The surface this nanobody covered was a patch of strands, the loops near them and a short piece of helix on a bacterial TIGR04076 family protein. It mixed several lysines and an arginine with acidic and hydrophobic side chains.

Target sequence: MDIVVTVKEIRGHCPTHKVGDSFTLKAGYQLVSDIPVCMHGLAALMPFYNALCVSEPAHWGLDGKKDKSKAYIQCPDPFDCTGGGTVIFEISKQ

Starting nanobody: EVQLVESGGGLVQAGGSLRLSCVASGIIDELDSDAWYRQPPGNERDWVATIRDDSTYYADSVKGRFTVSRDNAKNTLYLQMNSLEPEDTATYYCWDHDDYIWGQGTLVTVSS

This is the structural model for those sequences.
Amino acid sequence: MDIVVTVKEIRGHCPTHKVGDSFTLKAGYQLVSDIPVCMHGLAALMPFYNALCVSEPAHWGLDGKKDKSKAYIQCPDPFDCTGGGTVIFEISKQ
Amino acid sequence: EVQLVESGGGLVQAGGSLRLSCVASGIIDELDSDAWYRQPPGNERDWVATIRDDSTYYADSVKGRFTVSRDNAKNTLYLQMNSLEPEDTATYYCWDHDDYIWGQGTLVTVSS
Repeated sequence: MDIVVTVKEIRGHCPTHKVGDSFTLKAGYQLVSDIPVCMHGLAALMPFYNALCVSEPAHWGLDGKKDKSKAYIQCPDPFDCTGGGTVIFEISKQ
Repeated sequence: EVQLVESGGGLVQAGGSLRLSCVASGIIDELDSDAWYRQPPGNERDWVATIRDDSTYYADSVKGRFTVSRDNAKNTLYLQMNSLEPEDTATYYCWDHDDYIWGQGTLVTVSS
């Protein structure tokens, strides 16, 4: 089971990511990416990516309002406080 | 397939105003989270504004001068740009968060 992570939204500026960027967490332990991946964004994904492989997003309270099969997690940078960039990741199973 | 078409760009004097439109066409379920970006000549594409549901968010450089809004009946995203400065010169793009697509862009040139 593979997890595809897509950058859905950025408020502000992220030095690493642009909207539409995508990378894959394969087989529960491989990060596969043609682009740089922000370590802080990755850290936000770490608690959930394996759990999302085997359970529905709603079990973790991360399900989308429009699509319950997708999960949403934000990076740790709170744009309104820092002036940096908040990245919203959309997470789907393949 | 959804397509986005921006319009309303042009040449304007500093201090002036423009209103940009982004019309979504094709098979459209809903436009609920959309953004404006801009690409100044020779630079990367920068975030300008986002509307999600009824909440709006702005880059610090445009707060108080730009207003993003949406007309769901027309599937149209708007950007009202007031008090334009030469630094606002860029190609403006709309971004659809749901379909991960860009429009073609509309050029805004602000002369001093």

Every structure and every effect on binding here was a computed estimate, plausible perhaps, but never measured. Numbering runs sequentially along each chain and follows no antibody scheme. Each round made one edit to the template, meaning the best design so far.

Round 1 was E30D, which shortened a CDR1 glutamate that only grazed target K66. The variant was predicted to associate about as readily as the template. D30 lay against K66 and made a backbone hydrogen bond to it, but these contacts apparently added little, and the edit was not kept.

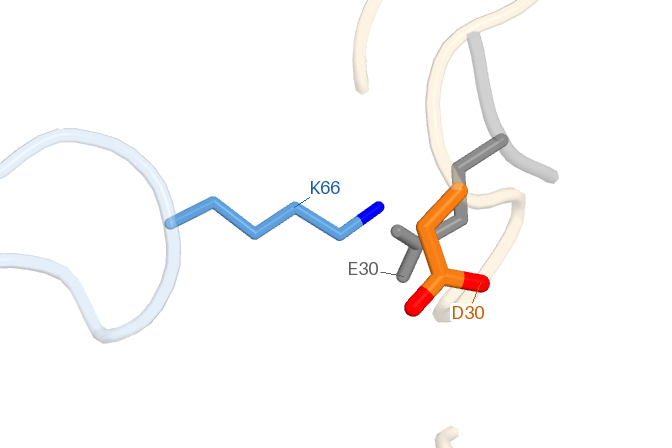
E30D beside target K66, with the old side chain gray, the new one orange and target residues blue, as in all the close-ups. In every panel, a dashed line is a polar contact in that particular model; only those that persist from model to model count as bonds in the text.

Round 2, E30Y, put an aromatic ring in place of the same glutamate at the edge of target K66. What came back was no real shift in predicted binding. The tyrosine rested against the lysine, and the tie suggested that a negative charge was dispensable here. E30 stayed.

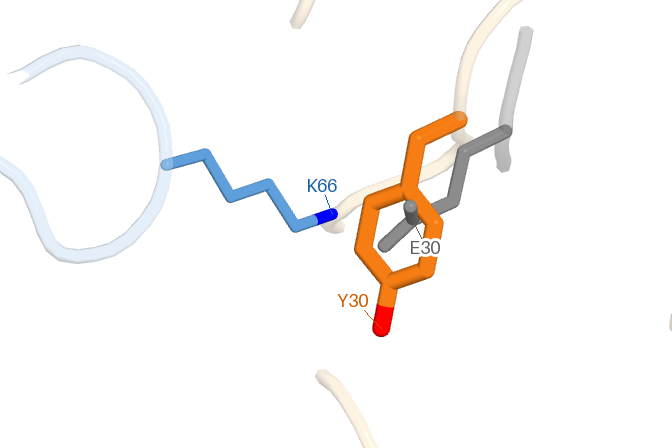
E30Y next to target K66.

Round 3, Y100A, removed a CDR3 ring that lay against target T6, K8 and E90 and hydrogen bonded to E90. Owing to this edit, the modelled complex weakened greatly. The variant could not be placed on the target with confidence, so it offered no new contacts to interpret. Presumably a methyl group could not replace so much contact with the strands. The template kept Y100.

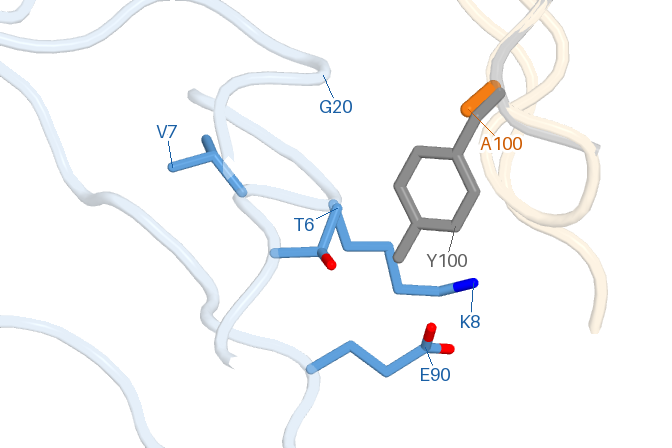
Y100A laid onto the earlier design's pose, with target T6, K8 and E90.

Round 4 was H97G in CDR3. The histidine leaned on target K8 and E9, and its backbone hydrogen bonded to K8. This edit was flagged as a predicted affinity gain, and the variant became the template. Glycine kept the backbone bond, while binder S33 gained a hydrogen bond to target E9. The backbone was probably the useful part of this position, and the histidine ring may have obstructed access to E9.

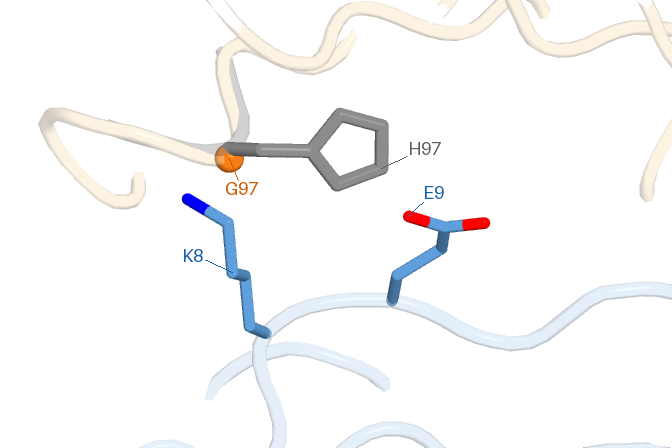
H97G with target K8 and E9.

Round 5, W95I, replaced a CDR3 tryptophan that covered target V19 and G20 and hydrogen bonded to the backbone of target K8. The change sharply decreased the binder's predicted affinity and was dropped. Isoleucine kept only the V19 contact. Binder W102 came off V19, and binder Y100 traded its packing against target E90 for V19 and G20. An indole offers both a broad face and an NH donor, and a smaller, purely hydrophobic side chain seemed unable to stand in for it.

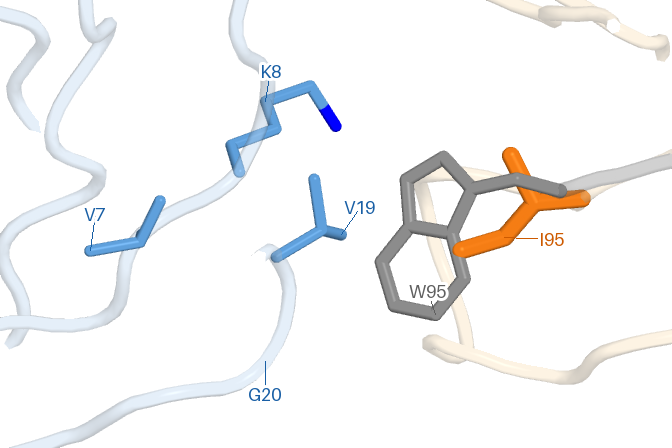
W95I among target V7, K8, V19 and G20.

Round 6, Y100S, kept a hydroxyl but removed the ring spanning target T6, K8 and E90. Modelled in complex, the variant looked like a weaker binder and was set aside. Serine hydrogen bonded to K8, binder D98 swapped its salt bridge with K8 for a backbone hydrogen bond, and binder E44 lost its salt bridge to target K18. The new polar contacts apparently did not repay those losses and the missing ring.

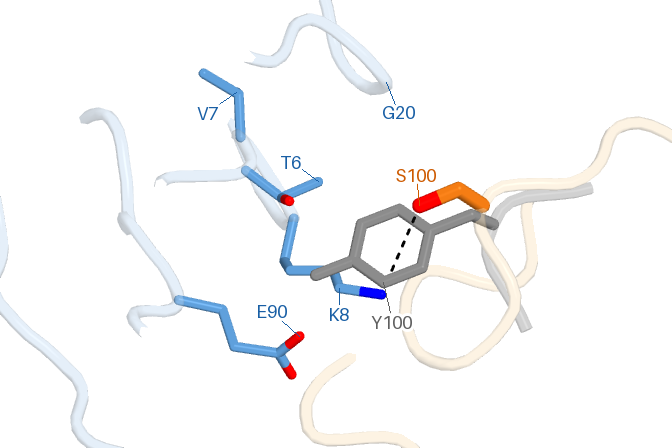
Y100S with target T6, K8 and E90.

Round 7, Y100V, set a branched hydrophobic side chain where the tyrosine met target T6, K8 and E90. This variant was predicted to associate far less readily than the template, which stood. Valine touched only T6, probably because it was too short to span the site, and its side chain had no way to hydrogen bond to E90.

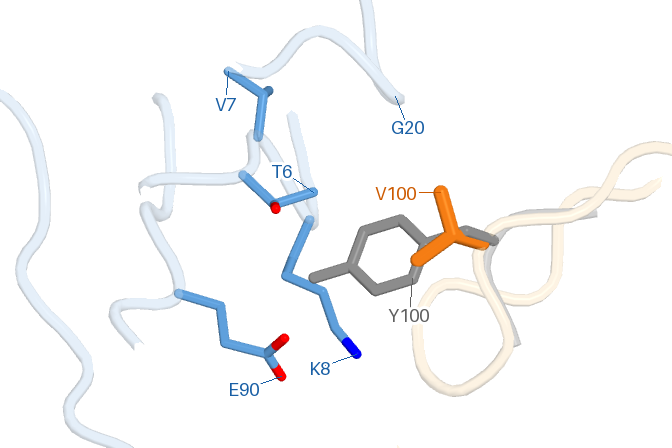
Y100V facing target T6, K8 and E90.

Round 8 tried E30D on the template carrying G97, in which E30 lay against target K66 and made a backbone hydrogen bond to it. Introducing aspartate gave essentially no shift in computed binding, so E30 remained. D30 only brushed K66, reversing the contact pattern of round 1. That contact could apparently come and go at little cost.

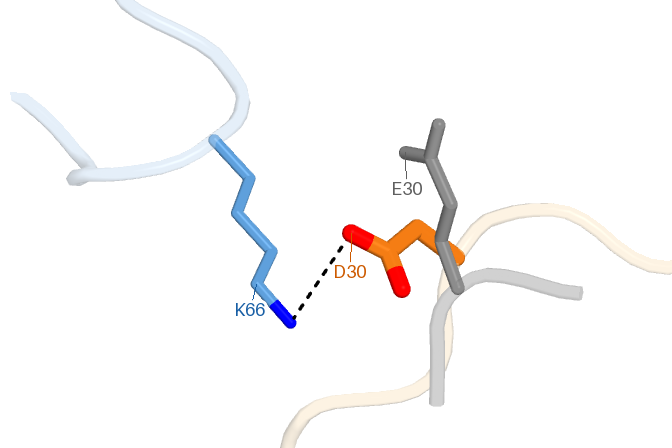
E30D near target K66.

Round 9, Y100E, put an acid in place of the tyrosine that covered target T6 and K8 and bonded to target E90. The predicted complex weakened severely as a result, and the edit was discarded. E100 sat close to the like charge of E90, and binder W95 lost contact with target G20. Repulsion likely compounded the loss of the ring.

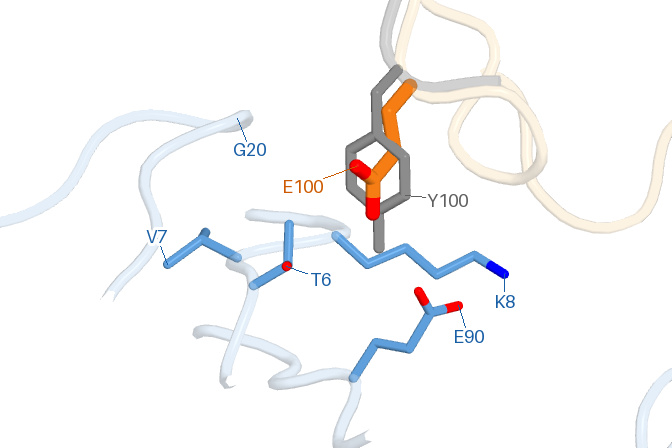
Y100E alongside target T6, K8 and E90.

Round 10, E30Q, neutralized the glutamate resting on target K66 while preserving its length. It registered as making about no difference to predicted affinity and was not adopted. Glutamine retained the backbone hydrogen bond without the packing, another sign that this side chain mattered little.

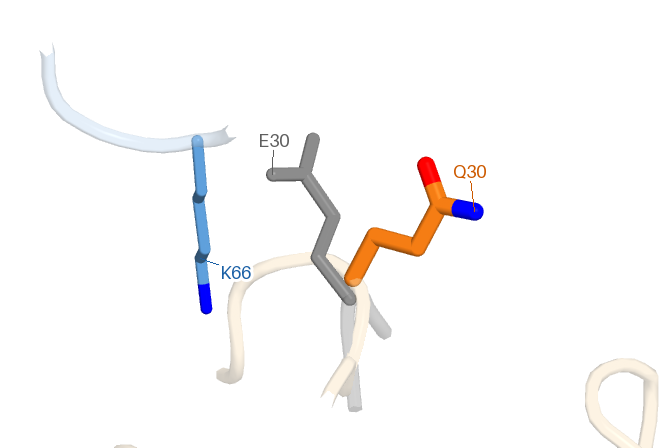
E30Q with target K66.

Round 11 was R52N in CDR2. The arginine formed a salt bridge with target E9 and also sat near the positive charge of target R11. The change increased the binder's predicted affinity and joined H97G in the template. Asparagine hydrogen bonded to E9, so it plausibly kept that partner engaged while relieving repulsion from R11. With opposite charges this close together on a target, a neutral donor can be a better choice than a salt bridge.

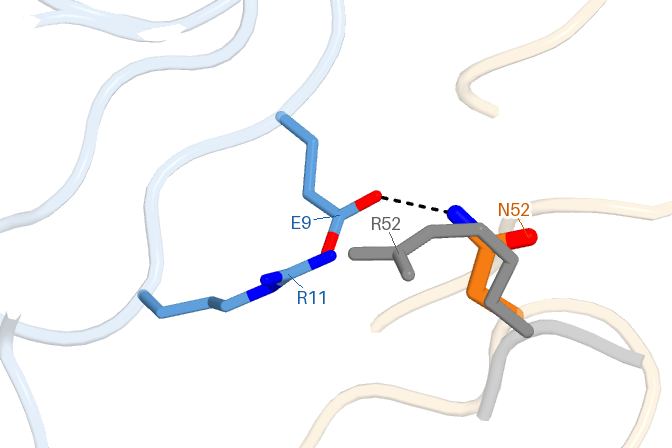
R52N with target E9 and R11.

Round 12, S33N, enlarged the CDR1 serine that hydrogen bonded to target E9. In the modelled complex the variant appeared to bind more weakly, so S33 stayed. Asparagine still bonded to E9 and now pressed against target K8, but binder D32 lost the salt bridge it had with K8 in the template. The extra bulk may have disturbed that pairing.

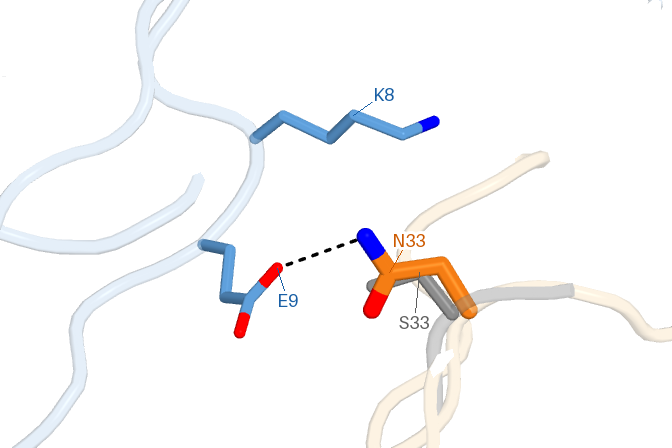
S33N beside target K8 and E9.

Round 13 repeated Y100S, now with N52 present and the tyrosine still across target T6, K8 and E90. The variant was expected to associate less readily than the template and was not kept. This time serine made only a glancing contact with T6. A loss in both backgrounds pointed to the missing tyrosine more than to the rearrangements seen in round 6.

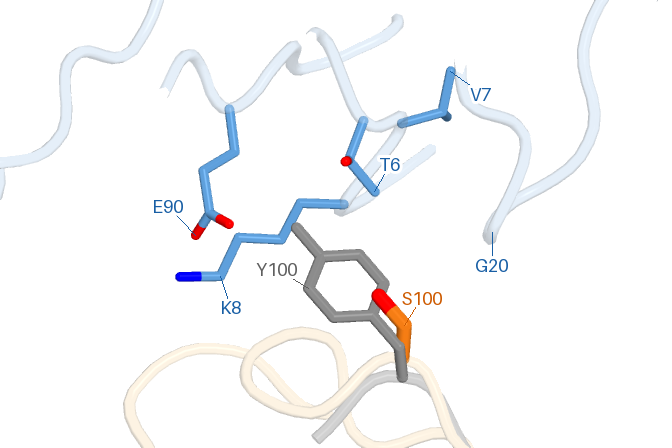
Y100S near target T6, K8 and E90.

Round 14, Y58K, changed a CDR2 tyrosine that scarcely reached target F79. Putting lysine there left predicted binding about where it was, and the template did not change. Lysine was just as marginal to F79, so the position was probably too peripheral to count for much.

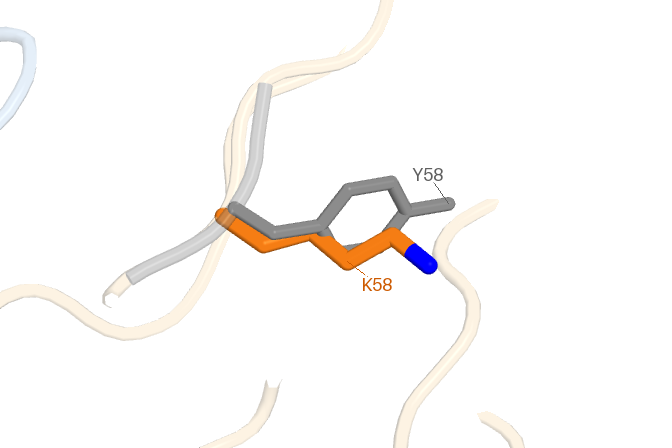
Y58K, with no target residue close enough to be drawn.

Round 15, Y57L, replaced the neighbouring CDR2 tyrosine, which lay against target R11. With this edit the computed complex weakened, and Y57 was retained. Leucine still touched R11, and binder Y37 gained a hydrogen bond to the backbone of target I10. However, binder T50 lost its packing against target E9, binder N52 its hydrogen bond to E9, and binder D32 its salt bridge to target K8. Flat rings pair well with arginine, and leucine may have seated the loop differently.

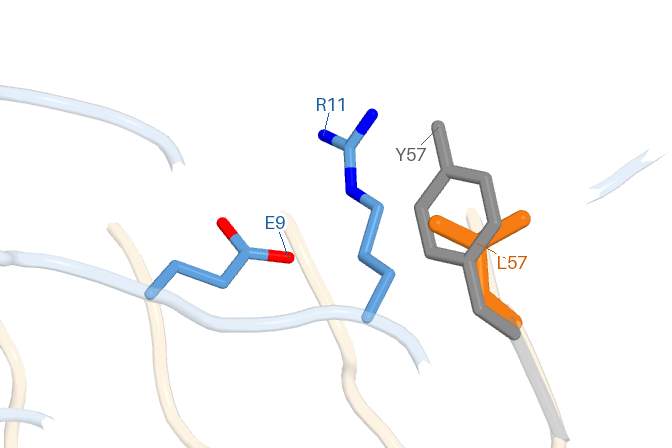
Y57L with target E9 and R11.

Round 16, Y100K, brought a positive charge to the tyrosine's place over target T6, K8 and E90. It was flagged as a predicted affinity loss and left out. Lysine touched T6 and formed a salt bridge with E90, but also approached the like charge of target K70. Binder D98 gained a salt bridge to target K66, while binder G97 lost its backbone bond to K8. Matching the charge of E90 seemed a poor substitute for the ring.

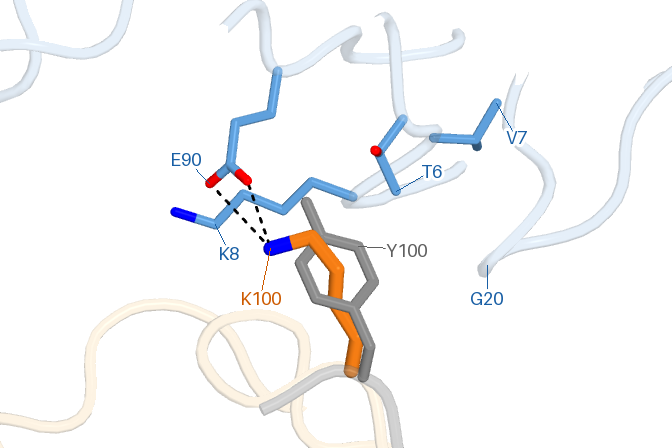
Y100K facing target T6, K8 and E90.

Round 17, Y57E, exchanged the ring against target R11 for an acid. The change lowered the binder's expected affinity and was not carried forward. Glutamate lay along R11 and formed a salt bridge with it, but came close to the negative target E9. Binder T50 again lost its E9 contact, and binder Y37 again bonded to the backbone of target I10. This looked like the R52 problem with the signs reversed, since a charge attracted to one of E9 and R11 was repelled by the other.

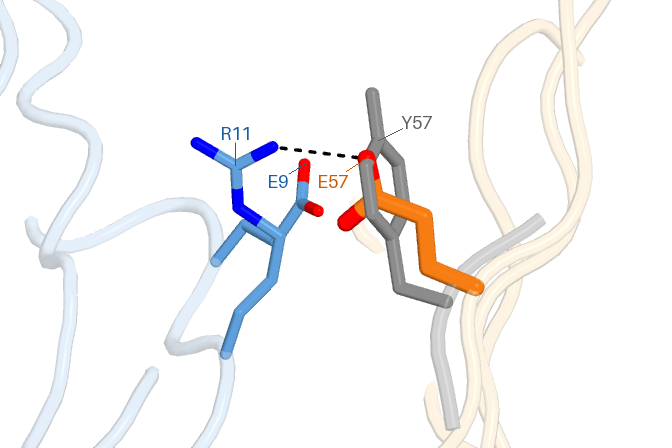
Y57E beside target E9 and R11.

Round 18, G97E, added a side chain to the glycine whose backbone bonded to target K8. Modelled with the target, the variant was seemingly a weaker binder, so G97 stayed. Glutamate kept the backbone bond and contacted target K8 and E9, placing its charge near that of E9. In the binder's CDR1, S33 lost its bond to E9, D32 its salt bridge to K8, and E30 its backbone bond to target K66. The S33 bond was absent with both histidine and glutamate at 97, which suggested crowding, here with repulsion added.

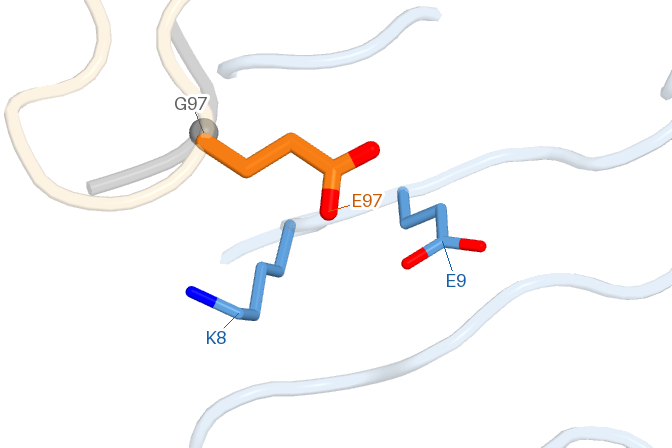
G97E next to target K8 and E9.

Round 19, Y57W, put a larger ring system in place of the tyrosine on target R11. The variant was predicted to associate more readily than the template and replaced it. Tryptophan kept the R11 contact and reached the target's helix, lying against F79 and hydrogen bonding to D80. It likely extended the interface while keeping an uncharged aromatic face toward the arginine.

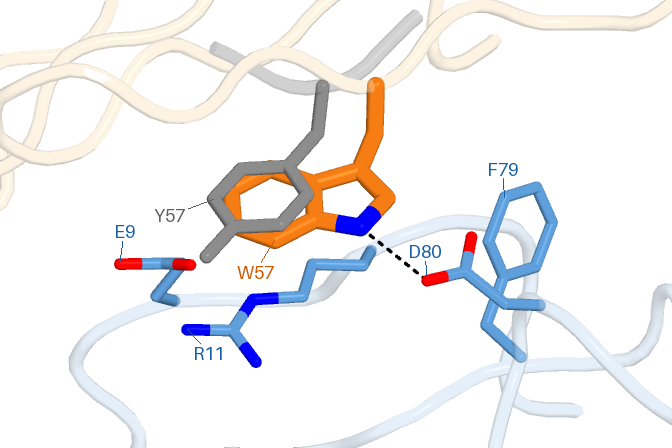
Y57W among target E9, R11, F79 and D80.

The best design overall carried H97G, R52N and Y57W. It was predicted to bind far better than the starting nanobody, and its interface was modelled with confidence.

Final sequence: EVQLVESGGGLVQAGGSLRLSCVASGIIDELDSDAWYRQPPGNERDWVATINDDSTWYADSVKGRFTVSRDNAKNTLYLQMNSLEPEDTATYYCWDGDDYIWGQGTLVTVSS

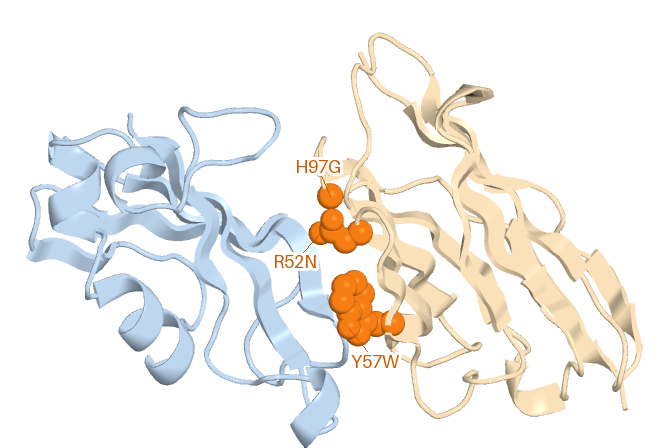
The whole final complex, with the target pale blue, the binder pale orange and the side chains that differ from the start as orange spheres.

Taken together, the predictions favored large aromatics at three binder positions. Y100 spanned target T6, K8 and E90, and none of the small, aliphatic or charged replacements matched it. W95 covered target V19 and G20 while bonding to the K8 backbone, and W57 joined target R11 to F79 and D80. Around target E9 they favored small, neutral residues, with S33 and N52 as hydrogen bond partners and G97 contributing only its backbone.

The binder's acidic D32, D53 and D98 met the target's lysines K8, K65 and K66. In the framework, Y37 and W102 covered target V19, and W47 lay on target R11, G12 and F79. None of these binder residues was edited, so their importance was inferred from contacts alone. Binder positions 30 and 58 tolerated what was tried without gaining from it. The things to avoid, by these predictions, were losing the rings at 57, 95 or 100, adding bulk at 33 or 97, placing an acid next to target E90, and putting either charge close to the target's E9 and R11 pair.